Biochemist: The starting design is a 66-residue minibinder: QNSGLSDEEIEDKIMKQMVKVRKDMEAGPGSAELKKDAEEAKKLIEQLDDPIAKRFFQRLLKKVLQ

Its target is thioredoxin from Bacillales: MSILHADRQDIIKEIQMSNLVLIDCWAPWCPPCRMIGAVLEEVHQEFGLKIVKVNADENEDFISLFQVLGLPTLLLFQDGELVKRITGFQPKALLIESLKEWIN

The predicted pose of the binder on its target:
Amino acid sequence: MSILHADRQDIIKEIQMSNLVLIDCWAPWCPPCRMIGAVLEEVHQEFGLKIVKVNADENEDFISLFQVLGLPTLLLFQDGELVKRITGFQPKALLIESLKEWIN
Amino acid sequence: QNSGLSDEEIEDKIMKQMVKVRKDMEAGPGSAELKKDAEEAKKLIEQLDDPIAKRFFQRLLKKVLQ
Repeated sequence: MSILHADRQDIIKEIQMSNLVLIDCWAPWCPPCRMIGAVLEEVHQEFGLKIVKVNADENEDFISLFQVLGLPTLLLFQDGELVKRITGFQPKALLIESLKEWIN
Repeated sequence: QNSGLSDEEIEDKIMKQMVKVRKDMEAGPGSAELKKDAEEAKKLIEQLDDPIAKRFFQRLLKKVLQ
């Protein structure tokens, strides 16, 4: 139901086990990360999209492996495969348009 | 368990090894380091008990090597 805050072991399991999951890479020092977080709460509520929040300061291996070079970065996984990457703040309408292939 | 390690412990090692392979690719994909580090990643992946996890990391390694 709610957005998950996960450690690296939980992140990989959610990606492996989910038909669709959006990974939100964020950090406490990242003000636009809070702005996208509010947008993601609305998207989760409206579409039931599973969202896992990943603190970049606590998950450096994941951040390096998936080449997350800026924050916020959203990584959409479908059946364990990375299918979409979005870096930077997105207003809700633009985010929904970007994800429409998967959340509609 | 193949080595006395849980899949969770093995997955942690795989993640660290994958980061090494990623860095080797950035430095030059033909190096002896890349070959060695990629082979170690393959060995760790083969130790996983869970076939879903094994397939996930096999596919991920293939993508990292591209």

How does the binder sit?

Structural biologist: Every structure and binding effect here is inferred by computation, and none is measured. The binder uses helices 1 and 3 to cover a hydrophobic patch. Its Met15, Met18, Phe56, Phe57 and Leu60 together lie over the target's Ile12, Ile15, Leu65 and Phe66. Around the rim, binder Glu8 and Arg22 make hydrogen bonds, binder Asp12 pairs with target Arg8, and binder Arg59 and Lys63 pair with target Glu81.

Biochemist: Each trial mutates the incumbent, the best binder so far. What happens in trial 1, Glu8Gln/Met15Val/Phe56Ile?

Structural biologist: Computed binding goes down sharply, and no reliable pose emerges. Originally, binder Met15 rests on target Ile12 and Leu65, while binder Phe56 spans target Ile12, Ile15, Gln16 and Gly80. Shorter, beta-branched side chains may cover that surface poorly, though no single mutation can be blamed.

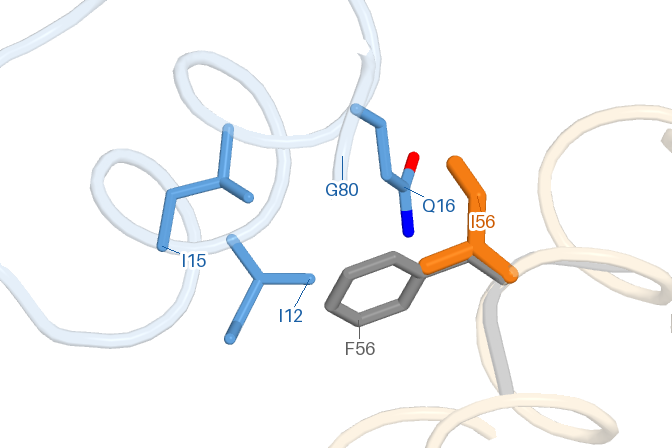
Phe56Ile overlaid on the earlier pose, with the old side chain gray, the new one orange, and target Ile12, Ile15, Gln16 and Gly80 blue. These views use one predicted model apiece and draw its polar contacts as dashes; the discussion ignores those that don't recur across predictions.

Biochemist: And trial 2, Glu8Asp/Val19Ala/Arg22Gln?

Structural biologist: It ranks far lower, and its placement is uncertain. In the incumbent, Val19 lies against target Asp61 and Ser64, and binder Arg22 hydrogen-bonds to target Gln67 and the Leu65 backbone. Glutamine may lack the reach for those bonds, but all three side chains shorten together.

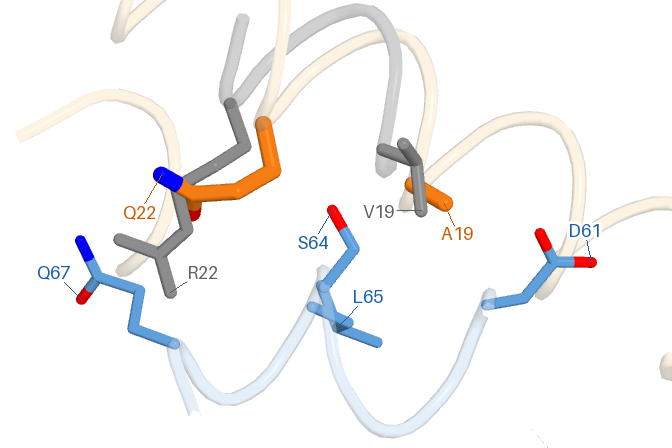
Arg22Gln and Val19Ala, with target Asp61, Ser64, Leu65 and Gln67.

Biochemist: How does Asp12Glu/Met15Leu/Ile52Thr fare in trial 3?

Structural biologist: It is a poorer predicted binder. Its Glu12 keeps the salt bridge to target Arg8, and binder position 52 still only grazes target Gln16. Binder Leu15 contacts target Arg8 and Ile12 instead of Ile12 and Leu65. These modest shifts don't identify the cause.

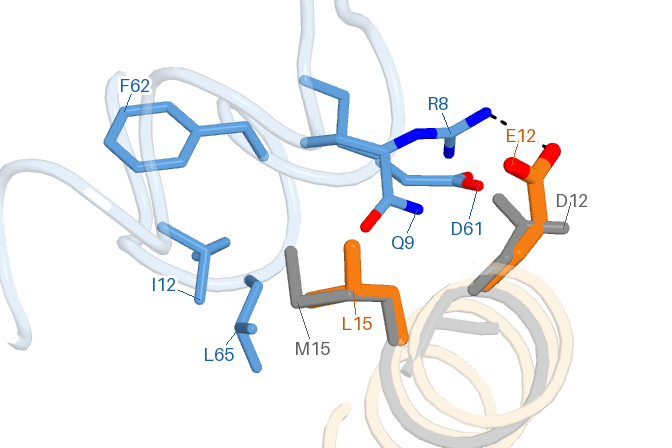
Met15Leu and Asp12Glu, with target residues including Arg8, Ile12 and Leu65.

Biochemist: Trial 4 is Glu11Asp/Asp12Pro/Phe57Met. What follows?

Structural biologist: The modelled interface deteriorates badly, leaving no dependable pose. Proline cannot replace binder Asp12's salt bridge to target Arg8, and without a backbone amide hydrogen it may disrupt helix 1. The binder also loses the Phe57 ring that rests on target Ile12.

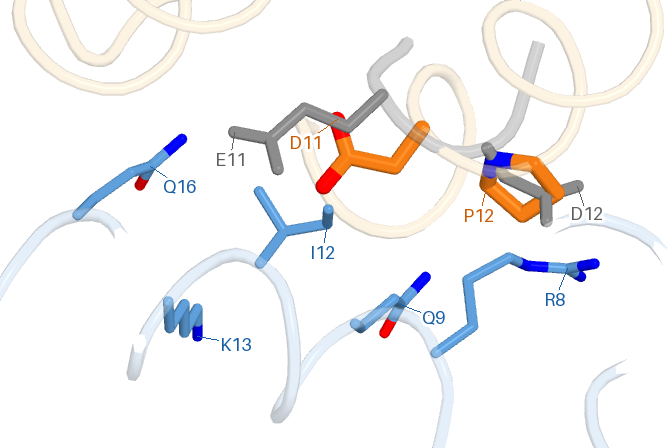
Asp12Pro and Glu11Asp, with target Arg8, Gln9, Ile12, Lys13 and Gln16.

Biochemist: What about Ala53Leu in trial 5?

Structural biologist: Computed binding goes down steeply. The alanine, on binder helix 3, brushes target Gln16, and leucine adds only a glancing contact with target Ile12. Binder Met15 and Val19 even gain contacts, so the interface doesn't explain the drop. Perhaps the larger side chain crowds the binder's own fold.

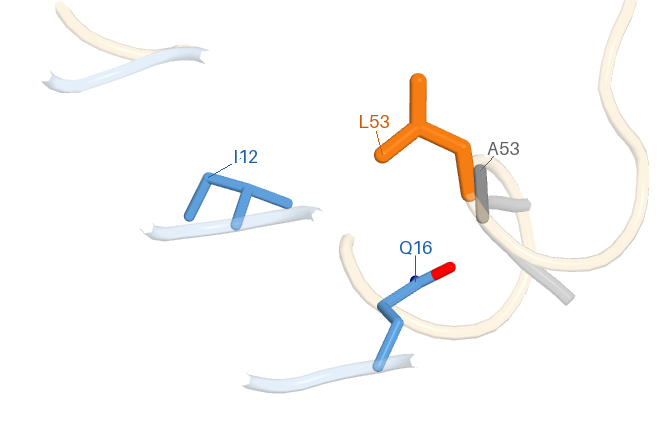
Ala53Leu, with target Ile12 and Gln16.

Biochemist: And Lys43Asn in trial 6?

Structural biologist: It ranks about level, so the starting design stays. This position is on binder helix 2, and neither side chain makes lasting contact with the target.

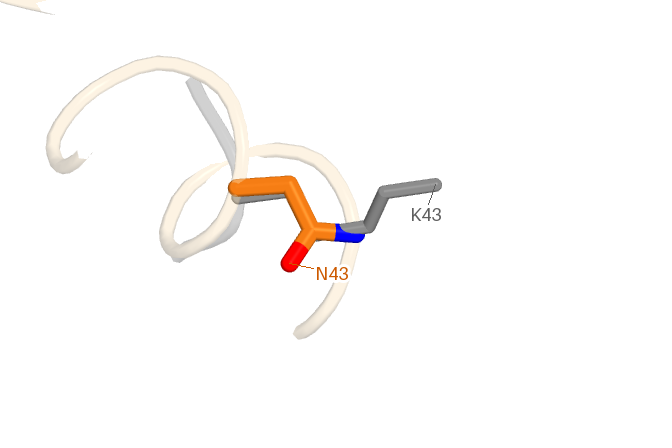
Lys43Asn, with no target residue near enough to draw.

Biochemist: What does trial 7, Glu8Asp/Val19Ala/Phe57Trp, do?

Structural biologist: Computed binding goes up sharply, and this becomes the incumbent. Binder Trp57 reaches both Ile12 and Leu65 of the target, where phenylalanine covers only Ile12. Binder Asp8 keeps the backbone hydrogen bond to target Gln9, and binder Ala19 retains target Asp61 but releases Ser64. Elsewhere, binder Glu11 gains a hydrogen bond to target Gln16, and binder Met15 trades target Leu65 for Asp61.

The larger ring plausibly fills the hydrophobic patch better. The other two mutations also appear in the much poorer trial 2, but Arg22Gln accompanies them there, so tryptophan's contribution isn't isolated.

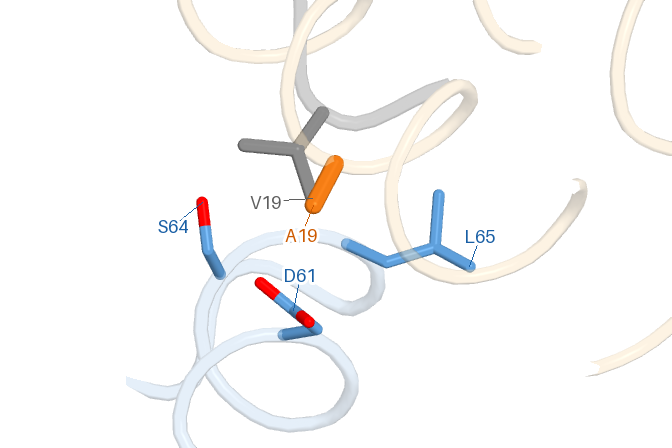
Val19Ala, with target Asp61, Ser64 and Leu65.

Biochemist: With those three carried forward, how does trial 8, Glu11Gln/Lys42Arg/Val64Ile, compare?

Structural biologist: Computed binding is essentially unchanged, and the mutations aren't kept. Binder Gln11 holds the hydrogen bond to target Gln16 but loses glutamate's salt bridge to target Lys13, suggesting that pairing is dispensable. Binder position 42 stays off the interface, and 64 still just skims target Leu65.

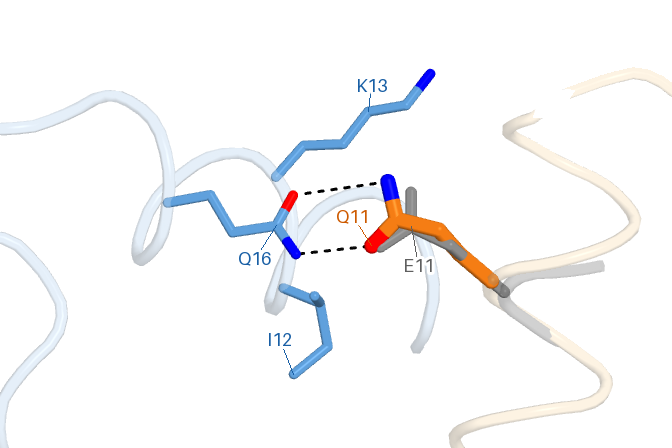
Glu11Gln, with target Ile12, Lys13 and Gln16.

Biochemist: And trial 9, Asp8Gly/Asp12Pro/Met18Arg?

Structural biologist: It is a far poorer predicted binder and cannot be placed reliably. In the incumbent, Asp8 meets target Gln9 and binder Met18 covers target Leu65. Glycine and proline both tend to destabilize helices, and arginine brings charge to a hydrophobic contact. Any of these could contribute.

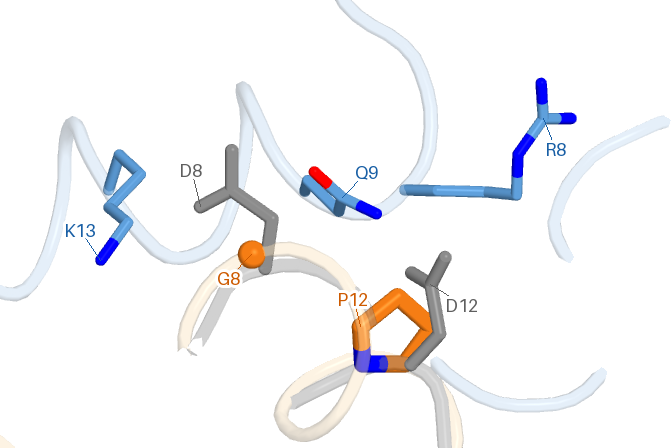
Asp8Gly and Asp12Pro overlaid on the earlier pose, with target Arg8, Gln9 and Lys13.

Biochemist: What comes of Asp8Glu/Lys16Arg/Met18Glu in trial 10?

Structural biologist: The modelled interface deteriorates. Binder Glu8 lacks the backbone hydrogen bond to target Gln9. Binder Arg16 leans more closely on target Asp61 than lysine does, but approaches the like-charged target Arg8. Binder Glu18 scarcely reaches target Leu65, which methionine covers. Repulsion and lost hydrophobic contact are both plausible costs.

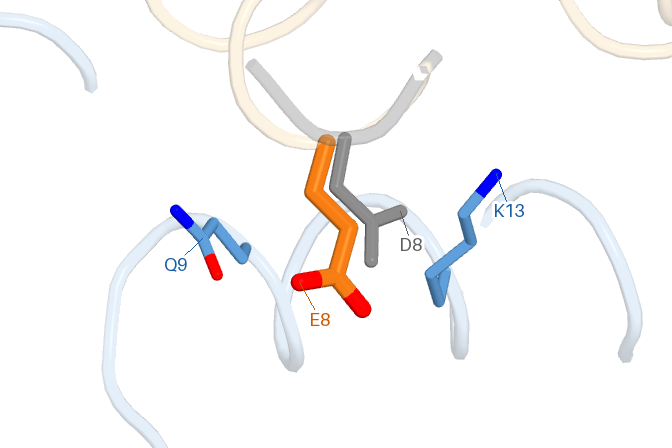
Asp8Glu, with target Gln9 and Lys13.

Biochemist: Trial 11 is Leu60Ala. How does it rank?

Structural biologist: It ranks lower. Binder Leu60 sits against target Leu65 and Phe66, whereas alanine has no consistent contact. As the only mutation, it suggests that this part of helix 3 needs enough hydrophobic bulk to reach the patch.

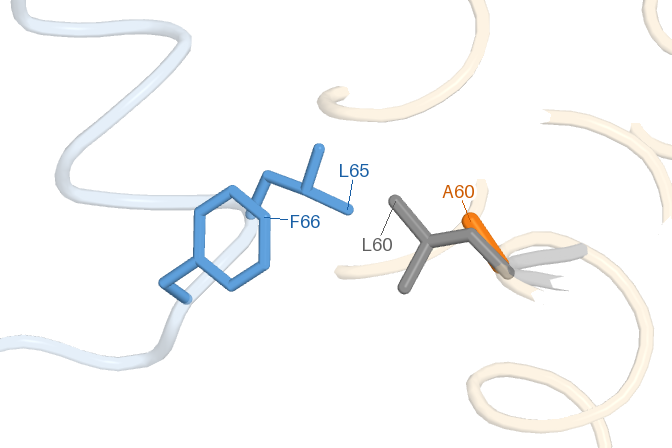
Leu60Ala, with target Leu65 and Phe66.

Biochemist: And Asp8Glu/Glu9His/Leu60Tyr in trial 12?

Structural biologist: Computed binding goes down a long way. Binder Tyr60 keeps both of leucine's partners and adds a hydrogen bond to the target's Leu65 backbone. Binder Glu8 retains target Gln9, and binder position 9 remains out of contact. However, binder Met15 shifts from target Asp61 and Phe62 to Arg8 and Leu65, and binder Ala19 loses target Asp61. The bulkier ring may displace helix 1, though the companion mutations could matter too. An extra hydrogen bond doesn't guarantee a better design.

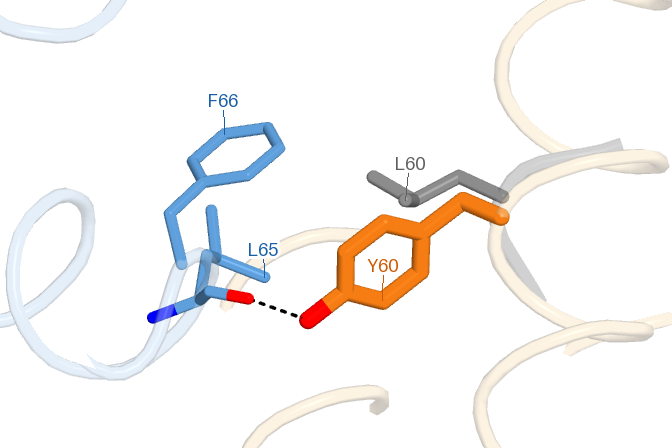
Leu60Tyr, with target Leu65 and Phe66.

Biochemist: What happens in trial 13, Met18Val/Phe56Tyr/Lys63Tyr?

Structural biologist: It ranks far lower, with no trustworthy pose. The mutations shorten a side chain covering target Leu65, add a hydroxyl to the ring beside target Ile15 and Gly80, and remove a charge paired with target Glu81. Their effects can't be separated.

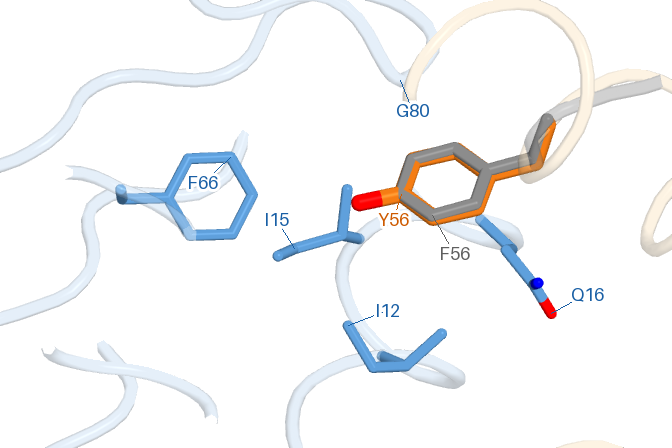
Phe56Tyr, with target Ile12, Ile15, Gln16, Phe66 and Gly80.

Biochemist: How about trial 14, Asp8Glu/Arg59Lys/Leu61Phe?

Structural biologist: It is a comparable predicted binder, so the incumbent stands. Binder Lys59 preserves the salt bridge to target Glu81, suggesting that either positive side chain serves. Binder Glu8 still touches target Gln9 without the hydrogen bond, and binder position 61 stays clear of the target.

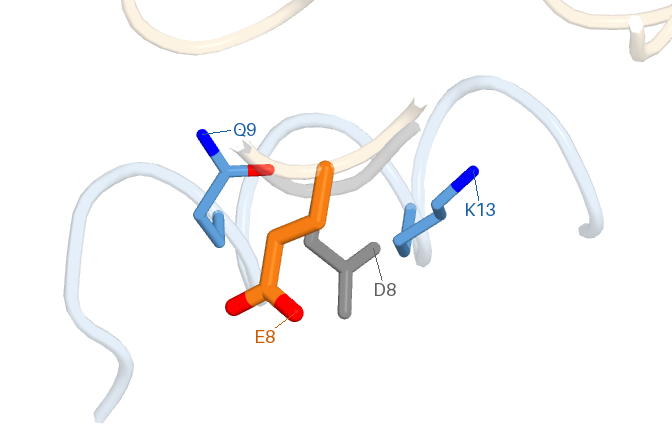
Asp8Glu, with target Gln9 and Lys13.

Biochemist: And Met15Leu in trial 15?

Structural biologist: The modelled interface improves, making this the new incumbent. Binder Met15 contacts target Ile12, Asp61 and Phe62, while leucine settles against target Arg8 and Asp61. Leucine favors helices and is less flexible, so it may fit this edge of the patch at less cost, although the contacts alone don't establish that. The same mutation is part of trial 3, whose decline may therefore reflect its companions or the earlier background.

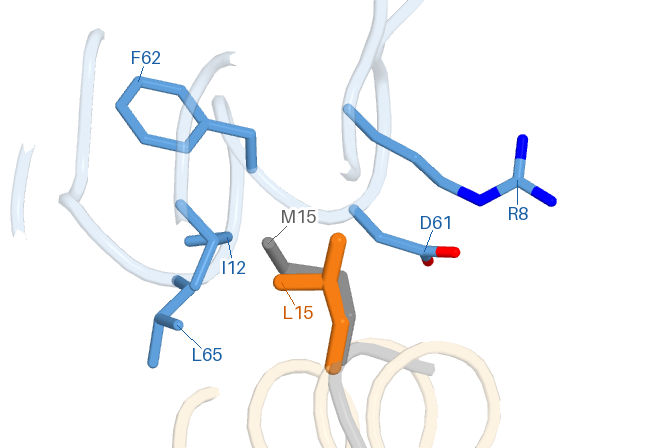
Met15Leu, with target Arg8, Ile12, Asp61, Phe62 and Leu65.

Biochemist: From there, what does Glu11Phe/Leu15Val/Phe56Ile do in trial 16?

Structural biologist: Computed binding goes down heavily, and the pose is unresolved. Phenylalanine cannot reproduce binder Glu11's hydrogen bond to target Gln16. The binder's Val15 and Ile56 recur from trial 1 with a similar result, which casts suspicion on the pair without singling out either.

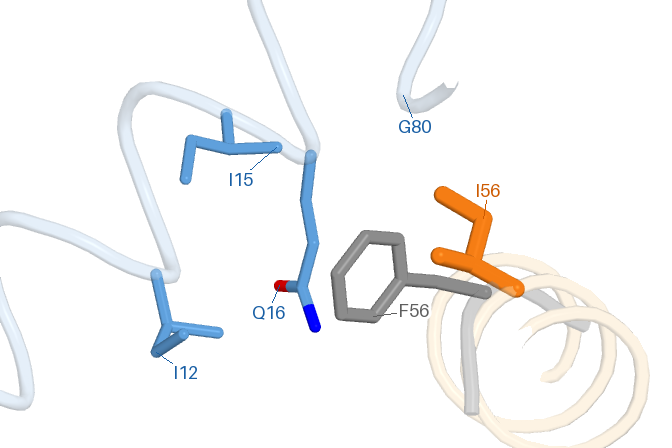
Phe56Ile overlaid on the earlier pose, with target Ile12, Ile15, Gln16 and Gly80.

Biochemist: What about trial 17, Ile52Gln?

Structural biologist: It ranks about the same and isn't adopted. Binder Ile52 lies against target Met17, whereas glutamine hydrogen-bonds to the target's Gln16 backbone. One interaction apparently compensates for the other.

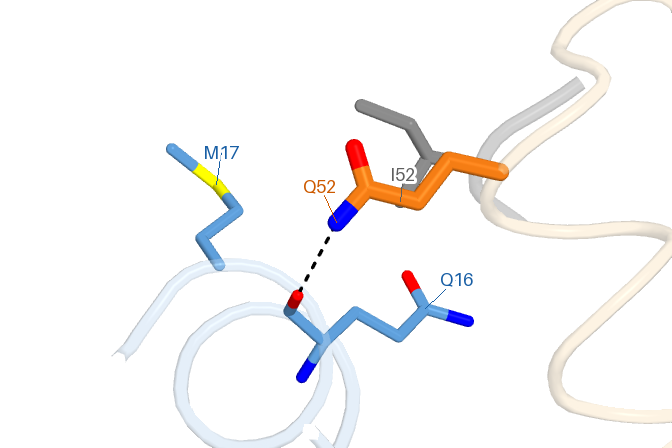
Ile52Gln, with target Gln16 and Met17.

Biochemist: And Lys16Asn in trial 18?

Structural biologist: Computed binding holds steady, so lysine stays. Binder Asn16 turns a faint contact with target Asp61 into a hydrogen bond, and binder Asp8 gains packing against target Gln9. Polar bonds at the rim compete with water, which may explain the lack of benefit.

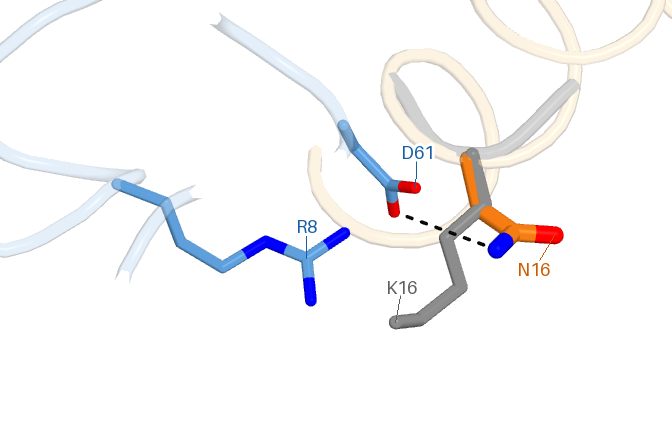
Lys16Asn, with target Arg8 and Asp61.

Biochemist: Which design is best overall?

Structural biologist: The trial 15 design, carrying Glu8Asp/Met15Leu/Val19Ala/Phe57Trp. It is a far better predicted binder than the start, and its interface is modelled with confidence.

Its sequence is: QNSGLSDDEIEDKILKQMAKVRKDMEAGPGSAELKKDAEEAKKLIEQLDDPIAKRFWQRLLKKVLQ

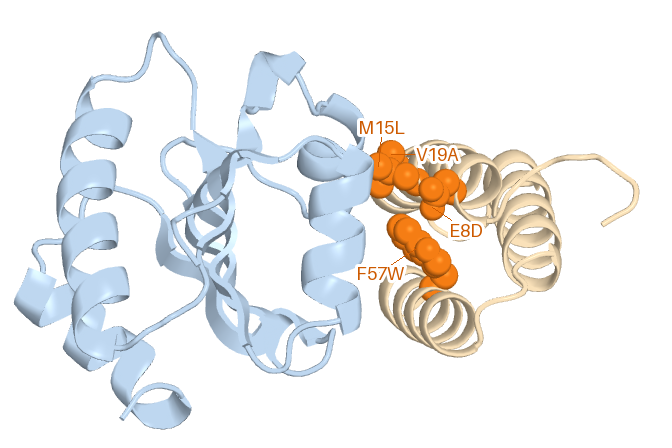
The final complex, with the target pale blue, the binder pale orange, and the side chains changed by Glu8Asp/Met15Leu/Val19Ala/Phe57Trp as orange spheres.

Biochemist: So what does this target want from a binder?

Structural biologist: The predictions favor a closely fitted hydrophobic center. On helix 3, that means Phe56 against the target's Ile15, Gln16 and Gly80, a large aromatic at binder 57 across target Ile12 and Leu65, and leucine at binder 60 on target Leu65 and Phe66. Helix 1 contributes Leu15 against target Arg8 and Asp61, and a nonpolar Met18 on target Leu65, with alanine sufficient at binder 19.

The favored rim is polar and complementary. Binder Asp8 and Lys63 pair with target Lys13 and Glu81, respectively. Binder Glu11, Asp12, Arg22 and Glu26 hydrogen-bond, in that order, to target Gln16, Gln9, the Leu65 backbone and Gln67. Binder positions 16, 43 and 52 tolerate the neutral polar replacements tried.

The predictions argue most directly against alanine at binder 60 and leucine at 53. With less certainty, because these come in combinations, they also disfavor proline or glycine in helix 1, valine at binder 15, charge at 18, glutamine at 22, tyrosine at 60, and isoleucine or tyrosine in place of the binder's Phe56.